The target was bacterial small ribosomal subunit protein uS15.

Target sequence: MALEKEEKSQIINNYQLHETDTGSPEVQVALLTERINQLIEHLRVHIHDHHSRRGLLKLVGRRRRLLNYLQSKDRERYRKVINSLGLRR

Starting nanobody, numbered sequentially along its chain: QVQLQESGGGLVAAGGSLRLSCAASGNLDSFASLGWYRQAPGKERELVASIRPIGVTRYADSVKGRFTISRDNAKNTVYLAMASLKPEDTAVYYCAAREKGDAYDVGPGTLGTSYWGQGTQVTVSS

Backbone model:
Amino acid sequence: MALEKEEKSQIINNYQLHETDTGSPEVQVALLTERINQLIEHLRVHIHDHHSRRGLLKLVGRRRRLLNYLQSKDRERYRKVINSLGLRR
Amino acid sequence: QVQLQESGGGLVAAGGSLRLSCAASGNLDSFASLGWYRQAPGKERELVASIRPIGVTRYADSVKGRFTISRDNAKNTVYLAMASLKPEDTAVYYCAAREKGDAYDVGPGTLGTSYWGQGTQVTVSS
């Protein structure tokens, strides 16, 4: 599920480490999390849409890998991104 | 057990405004997402608006520019300000909350831990 331009920009502005940062782990996790949120909202009313459910699983796997990387590199940055995005460990 | 209670629904003329409120029995910060859904007779329930902890909002295309979702953490209340109402906005409106999900695991609870209010009727007369 693709993000609208304004949604993407708002997320990038909240998580970028510097003005040109569009690829940091925080930005990538934040973008994945909003895509996941939108798929969850879709699936709450379309509970039998197995294609979307499979897509959700793929995005969560990608987010898990980035979070593992961030946690190993900088635990405090990891904790901040988890808390701000409304996630549990 | 989280309880959600909607209020503010009613009958309003086309072009009018209403503000829906949703009082939560728990702390709003405990949720990953808060939002409003609606269901018109004979239709599927659809997302109207949602808000994330960092303030990112999402709206259905049919309500963009007319509806605004907001939250007041001190009052544990979520609002839906509805302006320029149209007859097609007539529906039962439901407040919804989703618990924070596990960052590392896509278990059954990722989709299943949701709370719904009882709903409030909004009727827009032409």

Every gain, loss and neutral effect described here, like every structure, was computed rather than measured.

The first mutant carried L111E in CDR3 and scored about level with the starting nanobody, which served as the template. Leu111 had rested against the target's Ile40. Glutamate kept that contact, reached Leu56 and formed a salt bridge with Arg53. The cost of partly burying a charge may have offset the new pairing, and the change was not kept.

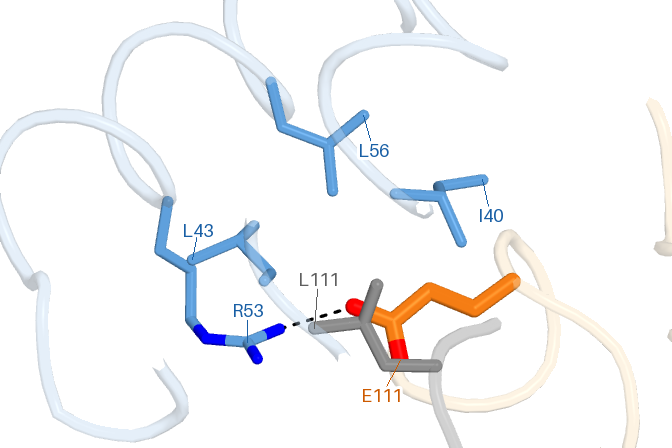
L111E, with the old side chain in gray, the new one in orange and target residues Ile40, Leu43, Arg53 and Leu56 in blue. Dashes in these pictures mark polar contacts in a single prediction; the discussion ignores those that don't recur across predictions.

R58L in CDR2 was combined with Y104G in CDR3, and the mutant fell far below the template. Arg58 had packed against the target's Gln38 and paired with Glu41. Tyr104 had lain among target residues Arg64, Leu67, Tyr78 and Arg89, hydrogen-bonding to Tyr78. The mutant could not be placed reliably on the target, so the lost charge, the lost ring or both could have been responsible.

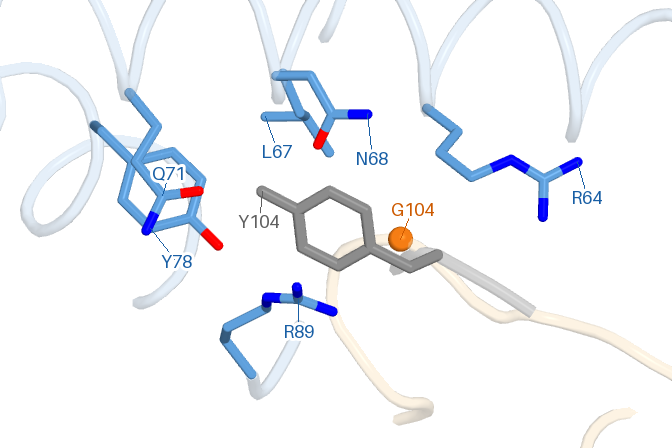
Y104G beside target residues Arg64, Leu67, Tyr78 and Arg89.

With the CDR3 changes A97T, R98I and V106D, the modelled interaction got weaker. Ile98 packed against the target's Ile40 and Glu41 but lacked the hydrogen bond that Arg98 had made to Asn37. Asp106 exchanged hydrophobic contact with target Leu57 and Val60 for a salt bridge to Arg64, while Thr97 found no lasting partner. The new contacts apparently did not repay the losses, though no single change could be blamed.

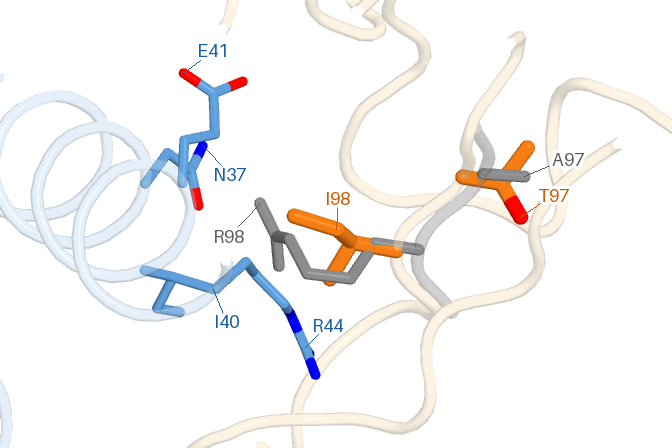
R98I and A97T with target residues Asn37, Ile40, Glu41 and Arg44.

V106S, made alone, left the predicted affinity essentially unchanged. The small, polar serine only grazed the target's Leu57 and Val60, where valine had packed. This suggested that hydrophobic contact from this part of CDR3 contributed little, and the template kept its valine.

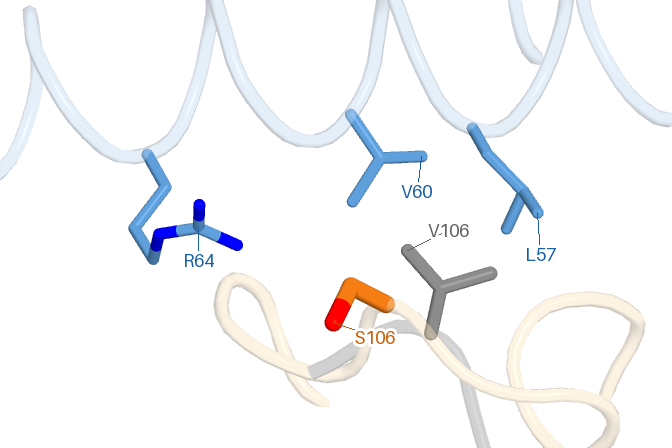
V106S near target residues Leu57, Val60 and Arg64.

The next mutant paired V56F in CDR2 with D102E in CDR3 and performed like the template in silico. Phenylalanine settled against the target's Gln10, Ile11 and Asn14, a surface valine had scarcely reached, while Glu102 stayed peripheral. Elsewhere, binder Ile54 gained contact with target Asn14 but left Ser84, and binder Lys64 lost its salt bridge to target Glu4. Gains and losses may have cancelled, and neither change was retained.

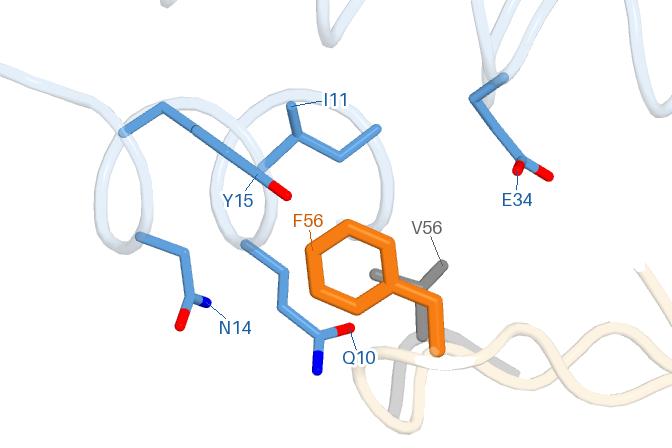
V56F facing target residues Gln10, Ile11 and Asn14.

A96T, at the base of CDR3, was expected to enhance affinity. Alanine had only brushed the target's Arg44, whereas threonine both packed against it and formed a hydrogen bond. Threonine offers a hydroxyl that can accept a bond from arginine, together with a little more bulk, which probably explained the gain. This mutant became the template.

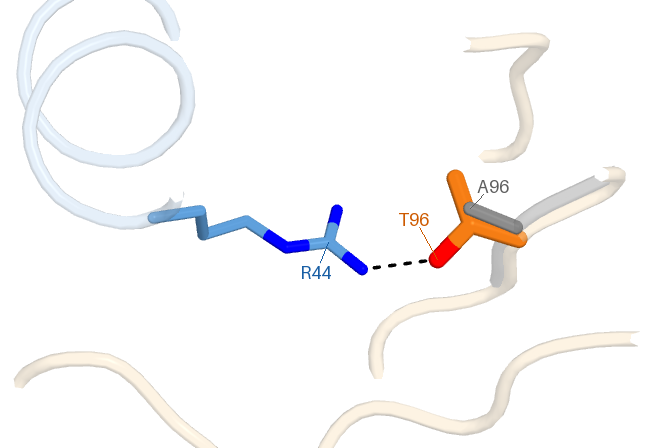
A96T next to target residue Arg44.

T110A in CDR3 made no appreciable difference to the modelled interaction and was not adopted. Thr110 had packed against the target's Leu56 and Leu57, while alanine merely skimmed Val60. Other contacts shifted, with binder Tyr104 leaving target Leu67 and picking up Asn68 and Gln71. The loop seemed able to absorb the loss by adjusting its fit.

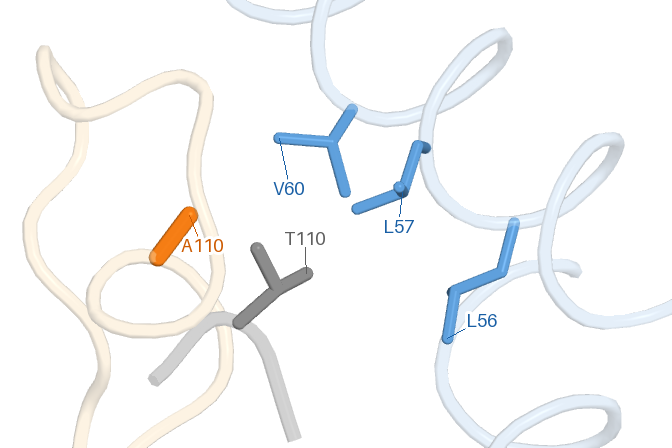
T110A with target residues Leu56, Leu57 and Val60.

The Y104F mutant scored on a par with the template. Removing the hydroxyl eliminated the hydrogen bond to the target's Tyr78, but the ring still lay against Arg64, Leu67 and Arg89 and now also packed against Asn68 and Tyr78. The hydrogen bond therefore appeared dispensable, although tyrosine stayed in the template.

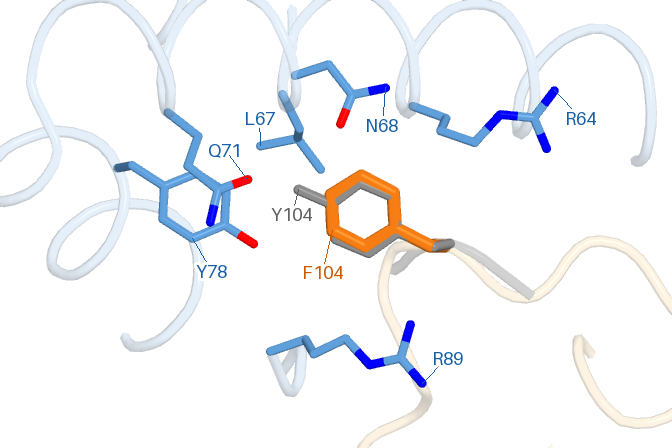
Y104F among target residues Arg64, Leu67, Asn68, Tyr78 and Arg89.

S33I, S50N and G101Y, one in each CDR, gave a mutant that badly underperformed in silico. In the template, Ser50 hydrogen-bonded to the target's Glu41, Ser33 lay at the edge of the same residue, and Gly101 bonded backbone to backbone with target Arg88. No dependable model of the mutant complex emerged. Crowding around Glu41 was one possible cause, but the effects of the changes could not be separated.

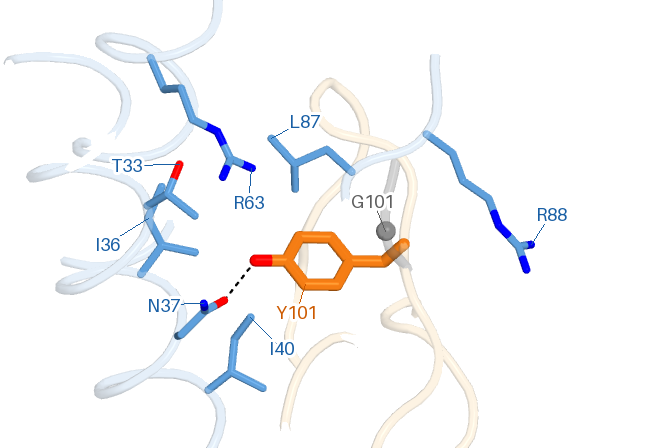
G101Y with target residues Ile40, Arg63, Leu87 and Arg88.

G101Y appeared again alongside I54Y in CDR2 and S114W in CDR3, and this mutant outperformed the template in silico. Ile54 had touched the target's Tyr15 and Ser84, whereas tyrosine packed against Tyr15, Thr33, Glu34 and Leu85 and hydrogen-bonded to Glu34 and Asn37. Tyr101 preserved the backbone bond to target Arg88, adding contact with Ile40 and Leu87 and a hydrogen bond to Arg63. Trp114 replaced serine's hydrogen bond to target Arg44 with broad packing across Ile40, Glu41 and Arg44.

The larger rings plausibly helped by covering more surface, though none could be credited alone, and all three entered the template. Tyr101 was evidently tolerable, which cast suspicion on S33I or S50N in the preceding mutant.

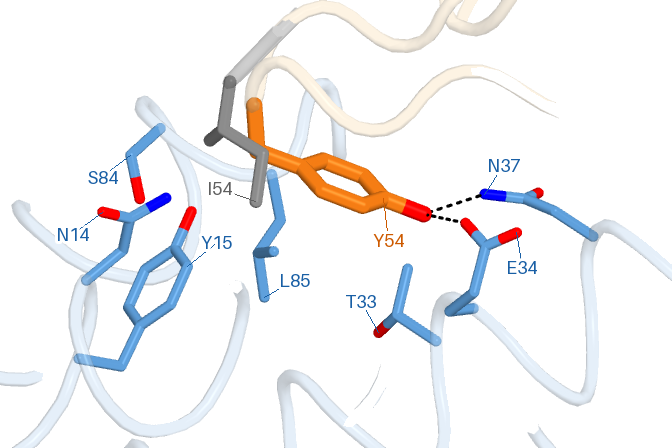
I54Y among target residues Tyr15, Thr33, Glu34, Asn37, Ser84 and Leu85.

Y104S and V106F together were predicted to leave affinity about where it was. Ser104 retained contact with the target's Arg64 but gave up the ring's interactions with Leu67, Asn68, Tyr78 and Arg89. Phe106 hardly reached target Leu57, so it offered no obvious compensation. Despite its extensive contacts, Tyr104 seemed inessential in this template, hinting that R58L had mattered in the earlier pairing with Y104G. Neither change was carried forward.

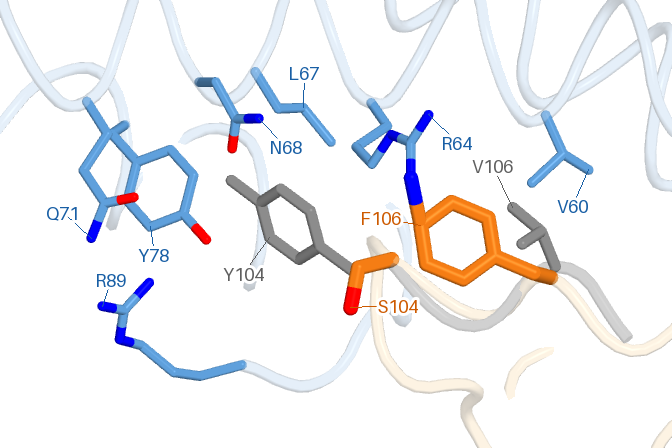
Y104S and V106F with target residues Val60, Arg64, Leu67, Asn68, Tyr78 and Arg89.

When Y54K and Y101Q replaced the recently added tyrosines, the modelled interaction grew stronger. Lys54 gave up the hydrogen bonds to the target's Glu34 and Asn37, bonding instead to the backbone of Asn14 and lying against Tyr15 and Ser84. Gln101 kept only the backbone link to target Arg88. Nearby, binder Val56 gained packing against target Gln10, and the backbone of binder Thr57 hydrogen-bonded to the same residue.

A better seating of CDR2 may have outweighed the lost contacts, although the two changes were not tested apart. Both joined Thr96 and Trp114 in the template.

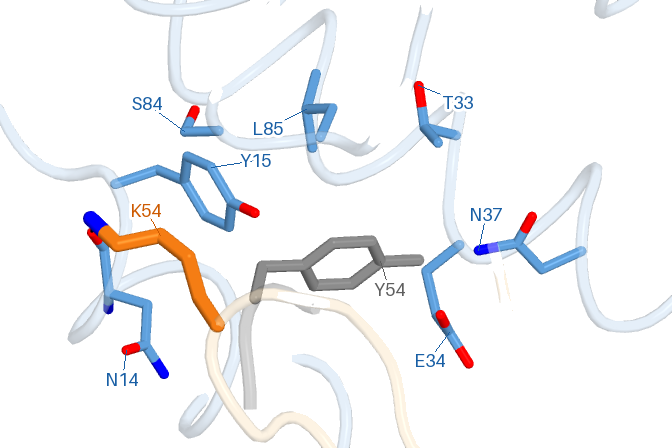
Y54K with target residues Asn14, Tyr15, Glu34, Asn37 and Ser84.

The single CDR2 change R52Y was expected to reduce affinity sharply. Arg52 had formed salt bridges with the target's Glu34 and Glu41 while packing against Asn37 between them. Tyrosine kept the packing and hydrogen-bonded to Glu41, but it carried no charge. This acidic face of the helix appeared to need a positive partner, for which a neutral hydrogen bond was a poor substitute.

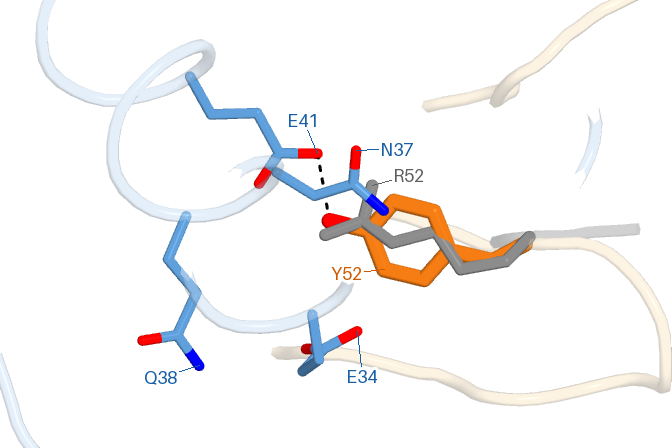
R52Y opposite target residues Glu34, Asn37, Gln38 and Glu41.

R98Y in CDR3 scored below the template. Tyrosine still packed against the target's Ile40 but lost arginine's hydrogen bond to Asn37, and contacts gained elsewhere did not make up the difference. Isoleucine had lost the same bond earlier, so the position seemed to need a long side chain with a polar tip as well as bulk.

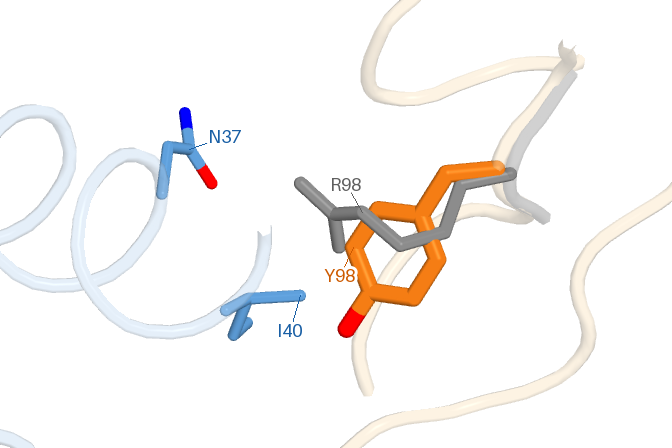
R98Y beside target residues Asn37 and Ile40.

Combining S50E in CDR2 with R98L and P108I in CDR3 made the modelled interaction much weaker. Glu50 replaced a hydrogen bond to the target's Glu41 with a negative charge close to Glu34 and Glu41. Leu98 kept contact with target Ile40 but not Asn37, and Ile108 made only glancing contact with target Arg53. The binder's framework residues Tyr37 and Leu47 also lost their hold around target Glu41. Charge repulsion was a likely contributor, compounded by the removal of Arg98.

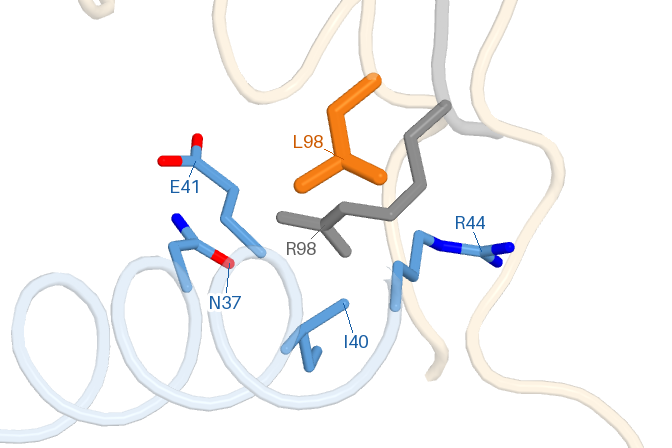
R98L with target residues Asn37, Ile40, Glu41 and Arg44.

A mutant bearing D102Q and D105G in CDR3 roughly matched the template in silico and did not replace it. Gln102 lost the salt bridge that aspartate had made with the target's Arg89, while position 105 remained at the fringe of target Val60. A charge pair at the very end of the target chain, probably mobile and exposed to water, appeared to be worth little.

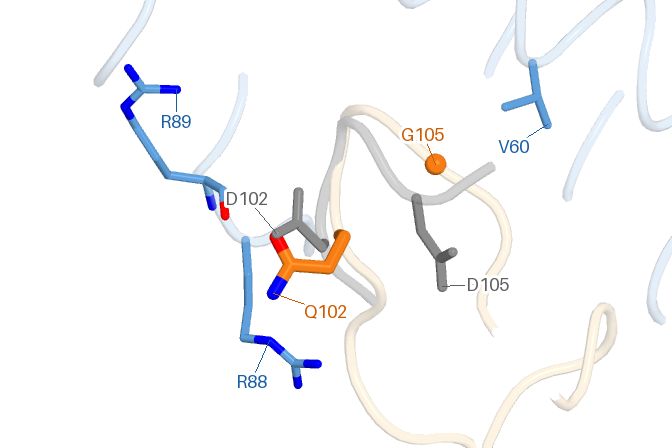
D102Q and D105G near target residues Val60, Arg88 and Arg89.

P53W in CDR2, with K100A and A103L in CDR3, scored far below the template. Trp53 packed against the target's Ser84, which proline had only approached. Leu103 kept its backbone bond to target Arg88 and added packing against Leu67 and Arg88. Ala100 still touched target Arg88 but lost a backbone hydrogen bond to it, along with the lysine's contact with Gly86. These modest differences did not account for so large a drop.

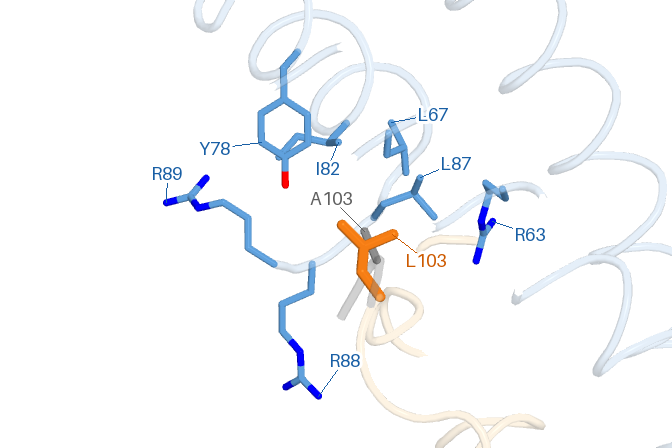
A103L among target residues Leu67, Leu87 and Arg88.

R52N in CDR2 was accompanied by V106T and P108E in CDR3, a set expected to reduce affinity greatly. The mutant had no trustworthy placement on the target. In this template Val106 and Pro108 made little or no contact, whereas Arg52 paired with the target's Glu34 and Glu41. Together with the result for R52Y, this made the missing arginine the most likely cause.

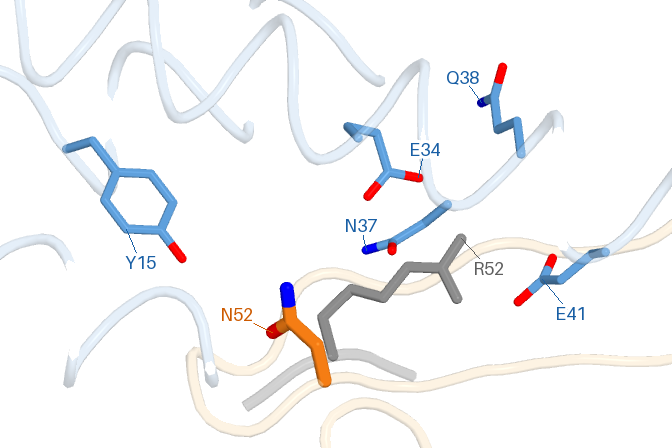
R52N with target residues Glu34, Asn37, Gln38 and Glu41.

With V56G in CDR2 and P108D in CDR3, the nanobody underperformed the template in silico. Glycine gave up valine's packing against the target's Gln10 and Ile11, while Asp108 gained a backbone hydrogen bond to target Arg53. Lost packing and a more flexible CDR2 offered a reasonable explanation, though a cost from the aspartate could not be excluded.

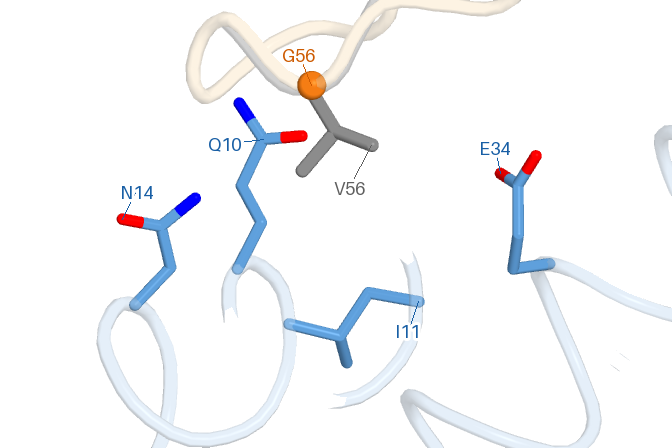
V56G near target residues Gln10, Ile11 and Asn14.

The best design overall was the template carrying I54K, A96T, G101Q and S114W. It scored far above the starting nanobody, and its interface was predicted with confidence.

Final sequence: QVQLQESGGGLVAAGGSLRLSCAASGNLDSFASLGWYRQAPGKERELVASIRPKGVTRYADSVKGRFTISRDNAKNTVYLAMASLKPEDTAVYYCTAREKQDAYDVGPGTLGTWYWGQGTQVTVSS

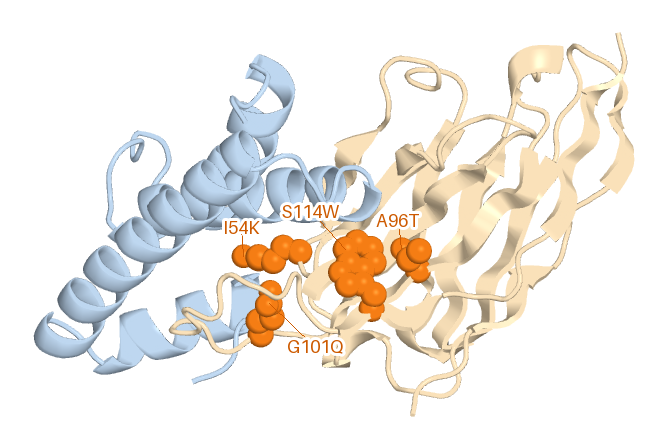
The whole final complex, with the target in pale blue, the binder in pale orange and side chains that differ from the start as orange spheres.

Taken together, the predictions favored a binder centered on the target helix running from Glu34 to Arg44. The clearest requirements were a positively charged Arg52 between the target's Glu34 and Glu41, and Arg98 reaching target Asn37. A small, polar Ser50 and a positive Arg58 also met target Glu41, although they were changed only in combination. Near target Arg44, threonine was favored at binder position 96, even though its contact was no longer evident in the final model, and a broad aromatic side chain at 114 was part of a favorable set.

On either side of this center, the preferred design placed Lys54 and a hydrophobic Val56 against the target's Gln10 to Tyr15 segment, and paired the backbone of binder positions 101 and 103 with target Arg88. Side chains at binder positions 101, 102, 104, 105, 106, 110 and 111 tolerated at least some substitution. The predictions argued against removing Arg52 or Arg98 and, less directly, against placing an acid at 50, stripping the side chain from 56, or making P53W, K100A and A103L together.